Scientist: Our target is a Bet v I/major latex protein domain-containing protein from cotton, Gossypium, possibly just one domain of it. The binder is an antibody Fv.

Target sequence: MGVVTYEFEVTSPVAPTRLFKAFVLEGLPFQYMKHMIGGHDENNLSYSYSLIEGGPLGDKLEKISYENQFVAAASGRSVCKSSIKFYTVGDYVITEDEIKALIQRSEVVYKAIEAFLLANPDACN

Starting antibody: VH: QVQLVQSGAEVKKPGASVKVSCKASGYTFTDLDINWVRQATGQGLEWMGWINPDNGYTGYAQKFQGRVTMTRNTSISTAYMELSSLRSEDTAVYYCARYLSPHVRFDLGYWGQGTTVTVSS VL: QSVLTQPPSVSAAPGQKVTISCSGSSSDFEKGLVSWYQQLPGTAPKLLIYDNVFRASGIPDRFSGSKSGTSATLGITGLQTGDEADYYCGTFDFSASLSYVFGGGTKLTVL

The predicted pose of the binder on its target:
């Protein structure tokens, strides 16, 4: 069993408080976060969650943990800073393509919620 | 086990509407979006839209915007797709589908058996 | 709406190997995730591969997925006559309307 950690960032033209509300507090438009949030901090616009069964790697991973924070950037934009930990089962070594796909899935979720918020300017204000 | 069971075949005239139902079982209906996909005979798969059963939000493919309405009744775990102003090119098999899991979104893991809709004069 | 391009048909003999390609427009596809579906005649599609590389539950390991740049590939080894089907790639298009897009489909003939 091992733990592998990856960090990445996603930028957005949407303000950090709007992203946090959609992702964490309201779970819009997809109920993705509503079922998964382990904890959050509204002052720091941070949240964490874990996948402990099911998910992309079935019996290859025991757990995937995410720690995330939305940070203000120039011109009202946001940077989402993400840390992902992969807890592997036995002697399994997660491949580079698998890591890349799992990081891409997190980025796709961010971009889907961003697209929703841009199309719905009254949501999460 | 997850099941999506659709209503039976429909025959419609041009200009009419059709409403196809999709009854879900084996999971909490409000946890995952229902997608609708159609396929004309000898043609490929064509995504029509999704509905979030919890809040009723929808997203429709541009081609169907203005003609499609997706709804649900949470008390009977059933999603509906209504297509109006039918034309002969709307003749197709209509599928409902659900994402594989809350953790694996955007991948249609479970499919209904399909509902044949025939539009003819 | 985005277009995913697949060859209209491929063929190979039983026991052989085949690949099916799926290509999309530039940056949205490059950062997106690809699923692969098998549709046997007269049946609903069945998910084979999700998130570019992962096999769905119950799918034999002779089916594989990969993605590089603007192209994704479904690989099938040890071809069987029962693999004769239509194969579709699909991806979530997270632009304006949060839409899903299928490729045009590839008919696999096992000769």
């Amino acid at each position: 069993m091992g733990v592998v950690t990856y960090e990445f960032e996603v930028t957005s033209p949407v303000a950090p408080t709007r992203l946090f509300k959609a992702f964490v507090l309201e779970g819009l438009p997809f109920q993705y976060m509503k079922h998964m949030i382990g904890g959050h901090d509204e002052n720091n616009l941070s949240y964490s969650y874990s996948l402990i069964e099911g998910g992309p790697l079935g019996d290859k991973l025991e757990k995937i943990s995410y720690e995330n924070q939305f940070v203000a950037a120039a011109s009202g934009r946001s940077v989402c800073k993400s840390s992902i930990k992969f807890y592997t089962v036995g002697d399994y070594v997660i491949t580079e393509d698998e890591i890349k796909a799992l990081i891409q899935r997190s980025e796709v979720v961010y971009k889907a919620i961003e697209a929703f918020l841009l199309a719905n300017p009254d949501a999460c204000n | 086990q997850v099941q999506l069971v659709q209503s039976g075949a429909e025959v419609k005239k041009p200009g009419a509407s059709v409403k196809v139902s999709c009854k879900a079982s084996g999971y909490t209906f409000t946890d995952l979006d229902i997608n609708w996909v159609r396929q004309a005979t000898g043609q490929g798969l064509e995504w029509m839209g999704w509905i979030n059963p919890d809040n009723g939000y929808t997203g429709y493919a541009q081609k169907f915007q203005g003609r499609v309405t997706m709804t649900r009744n949470t008390s009977i775990s059933t999603a509906y797709m209504e297509l109006s102003s039918l034309r002969s090119e709307d003749t197709a098999v209509y599928y409902c589908a659900r994402y594989l899991s809350p953790h694996v979104r955007f991948d249609l893991g479970y499919w209904g058996q399909g509902t044949t809709v025939t539009v003819s004069s | 709406q985005s277009v995913l391009t697949q060859p209209p048909s491929v063929s190979a003999a039983p026991g052989q190997k085949v690949t099916i390609s799926c290509s999309g427009s530039s940056s949205d596809f490059e950062k997106g995730l690809v699923s692969w579906y098998q549709q046997l005649p007269g049946t609903a599609p069945k998910l084979l591969i999700y998130d570019n590389v992962f096999r769905a539950s119950g799918i034999p390991d002779r089916f594989s997925g990969s993605k590089s740049g603007t192209s994704a590939t479904l690989g099938i080894t040890g071809l069987q006559t029962g693999d004769e089907a239509d194969y579709y790639c699909g991806t979530f298009d997270f632009s304006a309307s949060l839409s899903y897009v299928f490729g045009g489909g590839t008919k696999l003939t096992v000769l």

What is the site like?

Colleague: It includes a target helix bearing R105, V108 and A112, a stretch from L28 to M36, and a loop around P56. Numbering is sequential along each chain, not by an antibody scheme. Every structure and outcome here is predicted, not measured.

Scientist: What happens to binding if our first step is heavy-chain D31N?

Colleague: It's predicted to be roughly unchanged, so the start remains our baseline, the best design so far. Aspartate hydrogen-bonds to target H35 and rests against it, while asparagine only grazes it. That contact seems dispensable.

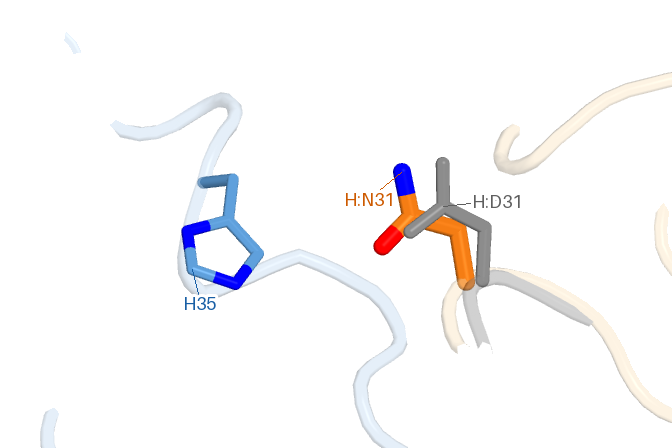
Heavy-chain D31N beside target H35, with the old side chain gray, the new one orange and the target's residues blue. These views use one predicted model apiece and draw its polar contacts as dashes; the description keeps to bonds found in a majority of the models.

Scientist: What's your best estimate for light-chain L33D with Y50F: do they strengthen, weaken or preserve binding?

Colleague: They weaken it greatly, by this prediction, and we keep neither. Aspartate gains a hydrogen bond to the backbone of target R105 but gives up leucine's hydrophobic contact with target V108. Phenylalanine still meets target P56 but lacks the hydroxyl to bond with the target's G55 backbone. Either loss could matter.

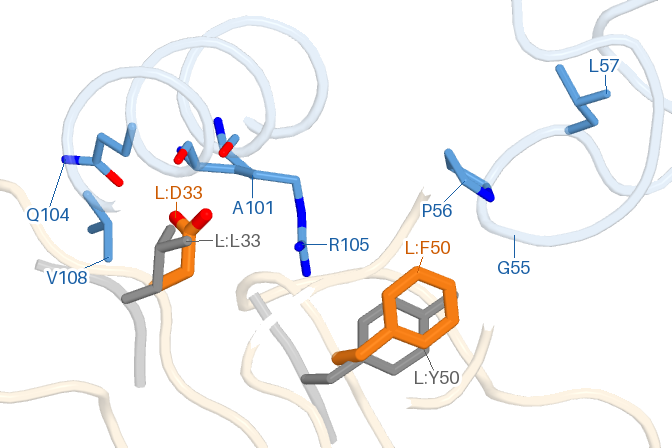
Light-chain L33D and Y50F with target G55, P56, R105 and V108.

Scientist: Would light-chain F94P bind weaker than the baseline, or stronger?

Colleague: Stronger, as modelled, so it becomes the baseline. Proline keeps target K111 and A112 but loses V108. Nearby, light-chain F92 gains target F30, while light-chain L98 loses target F116. The contacts don't clearly explain the gain; perhaps proline stiffens the loop in a useful shape.

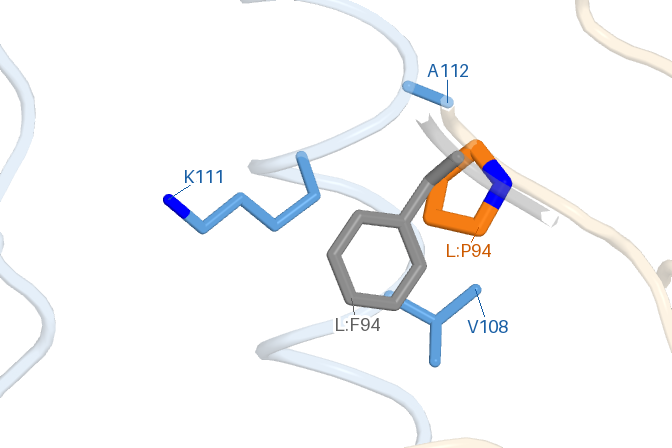
Light-chain F94P with target V108, K111 and A112.

Scientist: Which direction does affinity move with heavy-chain L32T and light-chain L98Q?

Colleague: Predicted affinity stays about level, and the baseline stands. Heavy-chain position 32 loses only a glancing touch on target Q31. The glutamine gives up target F30 but hydrogen-bonds to the backbone of target A112, possibly an even trade.

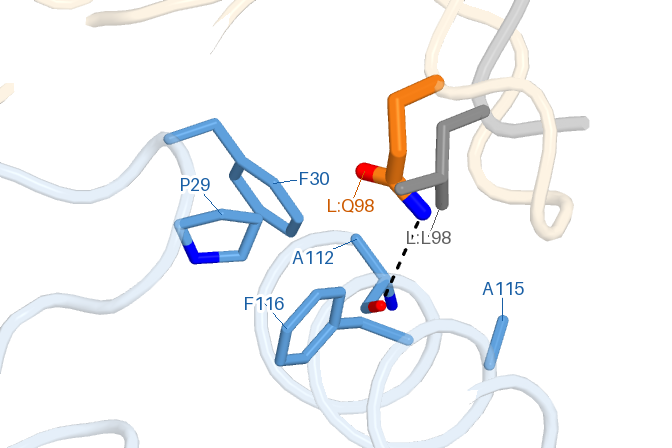
Light-chain L98Q with target P29, F30, A112 and F116.

Scientist: What happens if we go with heavy-chain W50M and light-chain F54W?

Colleague: Predicted binding gets weaker, so both are dropped. Methionine hardly reaches target F30, which the old ring lay against. The new light-chain tryptophan keeps target E98 but loses P56 and L102, suggesting that a larger ring fits that hydrophobic patch poorly. This step can't separate the two mutations.

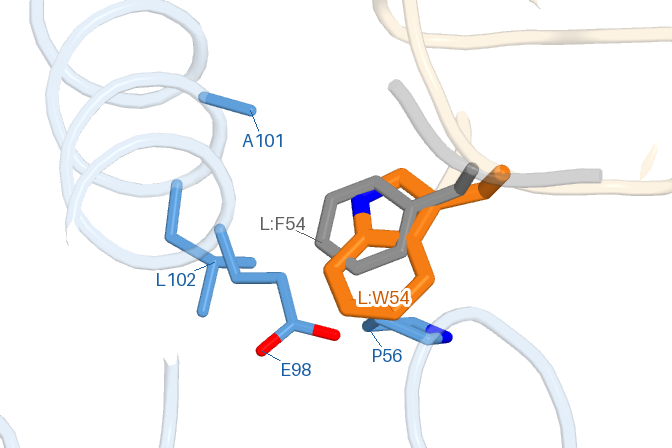
Light-chain F54W with target P56, E98, A101 and L102.

Scientist: Do you estimate that heavy-chain L32D and N52D strengthen, weaken or preserve binding?

Colleague: They roughly preserve it, as computed, leaving the baseline alone. Heavy-chain position 52 swaps a hydrogen bond to the target's P29 backbone for one to target Q31. Aspartate at heavy-chain 32, like threonine, finds no lasting partner.

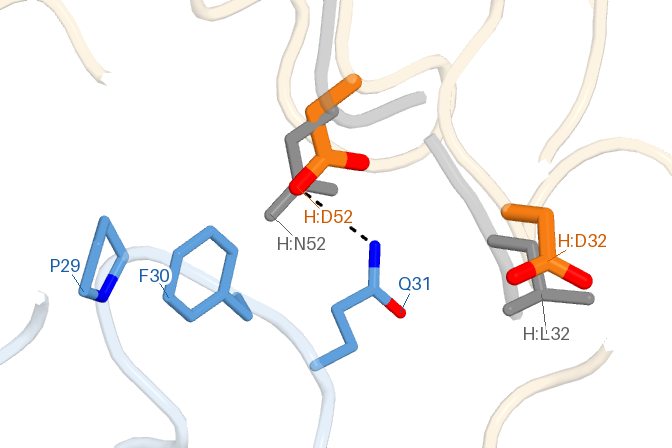
Heavy-chain N52D and L32D with target P29, F30 and Q31.

Scientist: Would heavy-chain H103Y with light-chain F54H bind weaker or stronger?

Colleague: Far weaker, the prediction says, so we take neither. Tyrosine retains histidine's contacts with target M36, L51 and R105. The smaller, more polar light-chain histidine loses target P56 and L102, and neighboring light-chain V53 lets go of target E98. That points toward F54H, without isolating it.

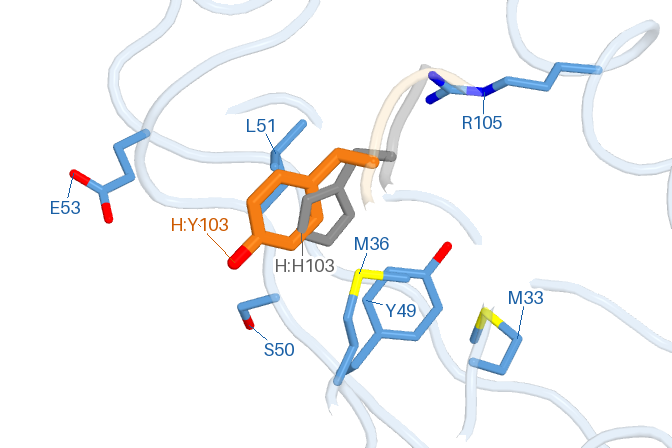
Heavy-chain H103Y with target M36, L51 and R105.

Scientist: Which way does affinity move with light-chain L33H?

Colleague: Downward, as modelled, so leucine stays. It lies along target A101, Q104, R105 and V108, whereas histidine merely brushes the last two. A flat, polar ring probably follows this helical surface less well.

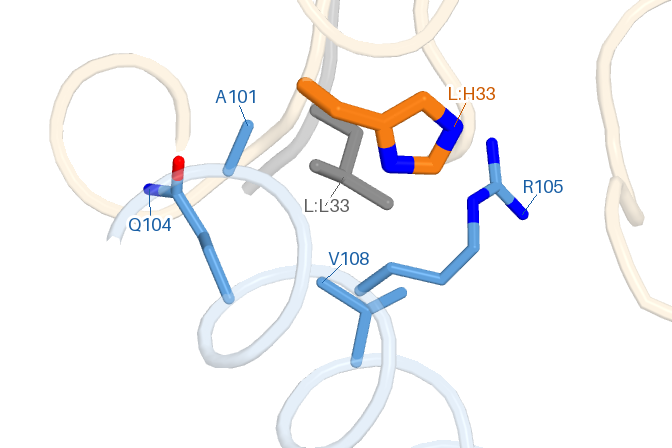
Light-chain L33H with target A101, Q104, R105 and V108.

Scientist: What does heavy-chain R105K do to binding?

Colleague: Nothing much is predicted, and the baseline holds. Lysine keeps target Y32 and trades contact with target F30 for a hydrogen bond to the target's Q31 backbone. Both side chains are long and positive, which may explain the tie.

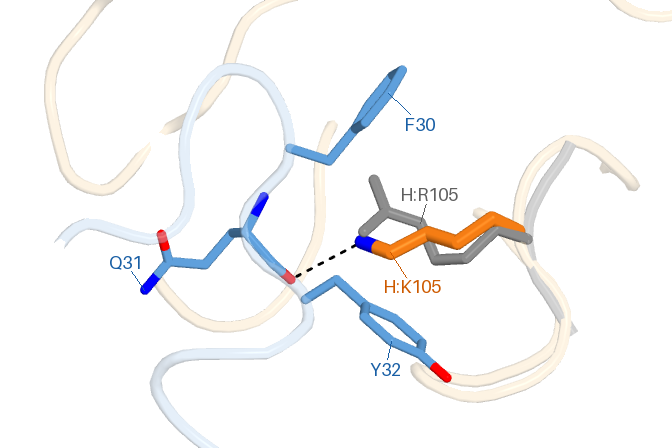
Heavy-chain R105K with target F30, Q31 and Y32.

Scientist: What's your estimate for light-chain F92V with P94Q?

Colleague: They weaken predicted binding, so neither carries forward. Phenylalanine spans target F30, V108 and A112, but the shorter valine scarcely reaches V108. Glutamine meets target V108 instead of K111 and A112. Lost aromatic coverage or a looser loop could be responsible.

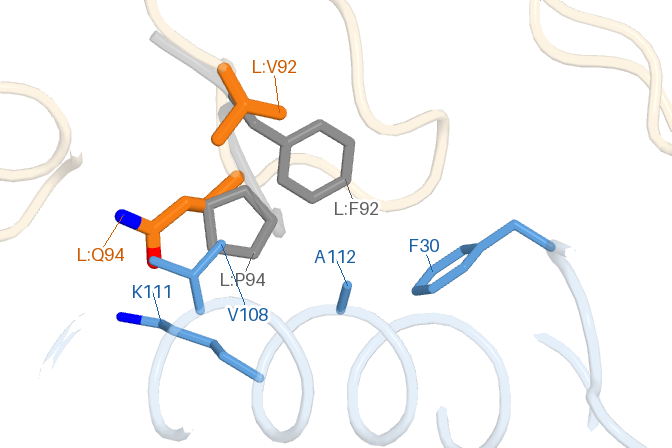
Light-chain P94Q and F92V with target F30, V108, K111 and A112.

Scientist: Would heavy-chain D33W bind weaker than the baseline, or stronger?

Colleague: Stronger is the expectation, and it joins light-chain F94P in the baseline. Aspartate only skims target F30 and Q31. Tryptophan lies against target P29 and F30 and hydrogen-bonds to the P29 backbone. Although neighboring contacts also shift, its broad ring seems well suited to this hydrophobic loop.

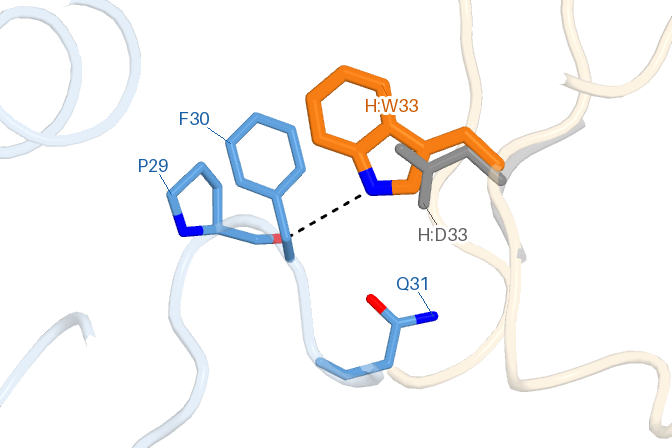
Heavy-chain D33W with target P29, F30 and Q31.

Scientist: Where does affinity go with heavy-chain R105P and D107V?

Colleague: Upward, as computed, and both enter the baseline. The heavy-chain arginine sits near the target's own R105, positive against positive. Proline removes that likely repulsion, nestles against target F30 and Y32, and hydrogen-bonds through its backbone to target R105. Valine just brushes that same residue, where aspartate has no steady contact. Proline looks the likelier contributor, but the credit belongs to the pair.

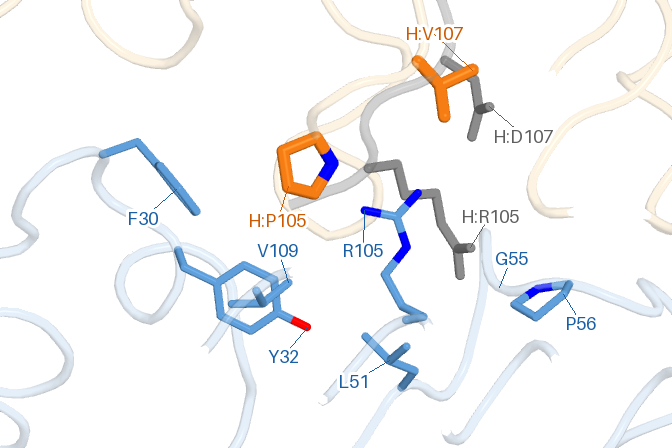
Heavy-chain R105P and D107V with target F30, Y32 and R105.

Scientist: What happens if we combine heavy-chain H103Y and light-chain L33D?

Colleague: Predicted binding is roughly unchanged, so the baseline stays. Tyrosine keeps target M36 and L51 and adds H35, including a hydrogen bond to its backbone. Aspartate meets target A101 instead of Q104, R105 and V108. Gain may offset loss, or both may be mild here. Each mutation also appears in a much poorer pair, so partners and background evidently matter.

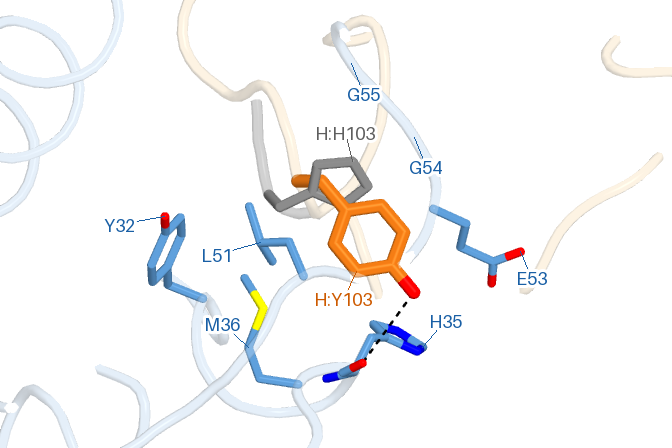
Heavy-chain H103Y with target H35, M36 and L51.

Scientist: Would you expect heavy-chain W33P and H103S to strengthen, weaken or preserve binding?

Colleague: Weaken it, by this prediction, so both are set aside. Proline keeps target F30 but loses the packing and hydrogen bond at target P29. Serine still reaches target M36 and L51 and adds M33, so I suspect the missing tryptophan, though neither mutation is isolated.

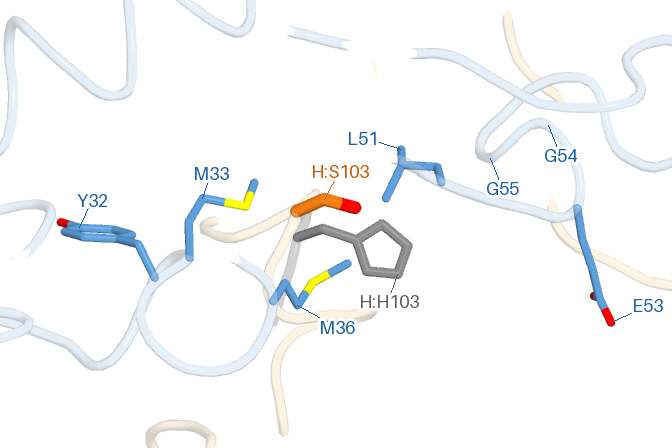
Heavy-chain H103S with target M33, M36 and L51.

Scientist: Which design ranks best overall?

Colleague: The one with light-chain F94P and heavy-chain D33W, R105P and D107V. It is predicted to bind far better than the start, with a confidently modelled interface.

Its sequence: VH: QVQLVQSGAEVKKPGASVKVSCKASGYTFTDLWINWVRQATGQGLEWMGWINPDNGYTGYAQKFQGRVTMTRNTSISTAYMELSSLRSEDTAVYYCARYLSPHVPFVLGYWGQGTTVTVSS VL: QSVLTQPPSVSAAPGQKVTISCSGSSSDFEKGLVSWYQQLPGTAPKLLIYDNVFRASGIPDRFSGSKSGTSATLGITGLQTGDEADYYCGTFDPSASLSYVFGGGTKLTVL

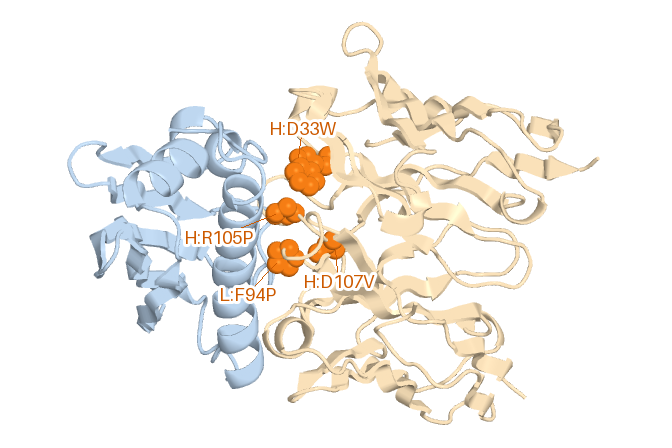
The whole final complex, target pale blue and binder pale orange, with side chains that differ from the start as orange spheres.

Scientist: So what does this target want from a binder?

Colleague: The predictions favor hydrophobic rings over target P29, F30 and Y32: tryptophan at heavy-chain 33 and proline at 105, the latter alongside valine at 107. Along the target helix, they favor light-chain L33, F92 and P94, with heavy-chain F106 bridging to target F30. Light-chain F54 covers target P56 and L102, and light-chain D51 forms a salt bridge with target R105, though heavy-chain F106 and light-chain D51 are never varied.

They argue against histidine at light-chain 33 and, less directly because the evidence comes from pairs, against positive charge beside target R105 or replacing the phenylalanines at light-chain 54 and 92. Heavy-chain positions 31, 32 and 52 and light-chain 98 appear more tolerant of polar substitutions.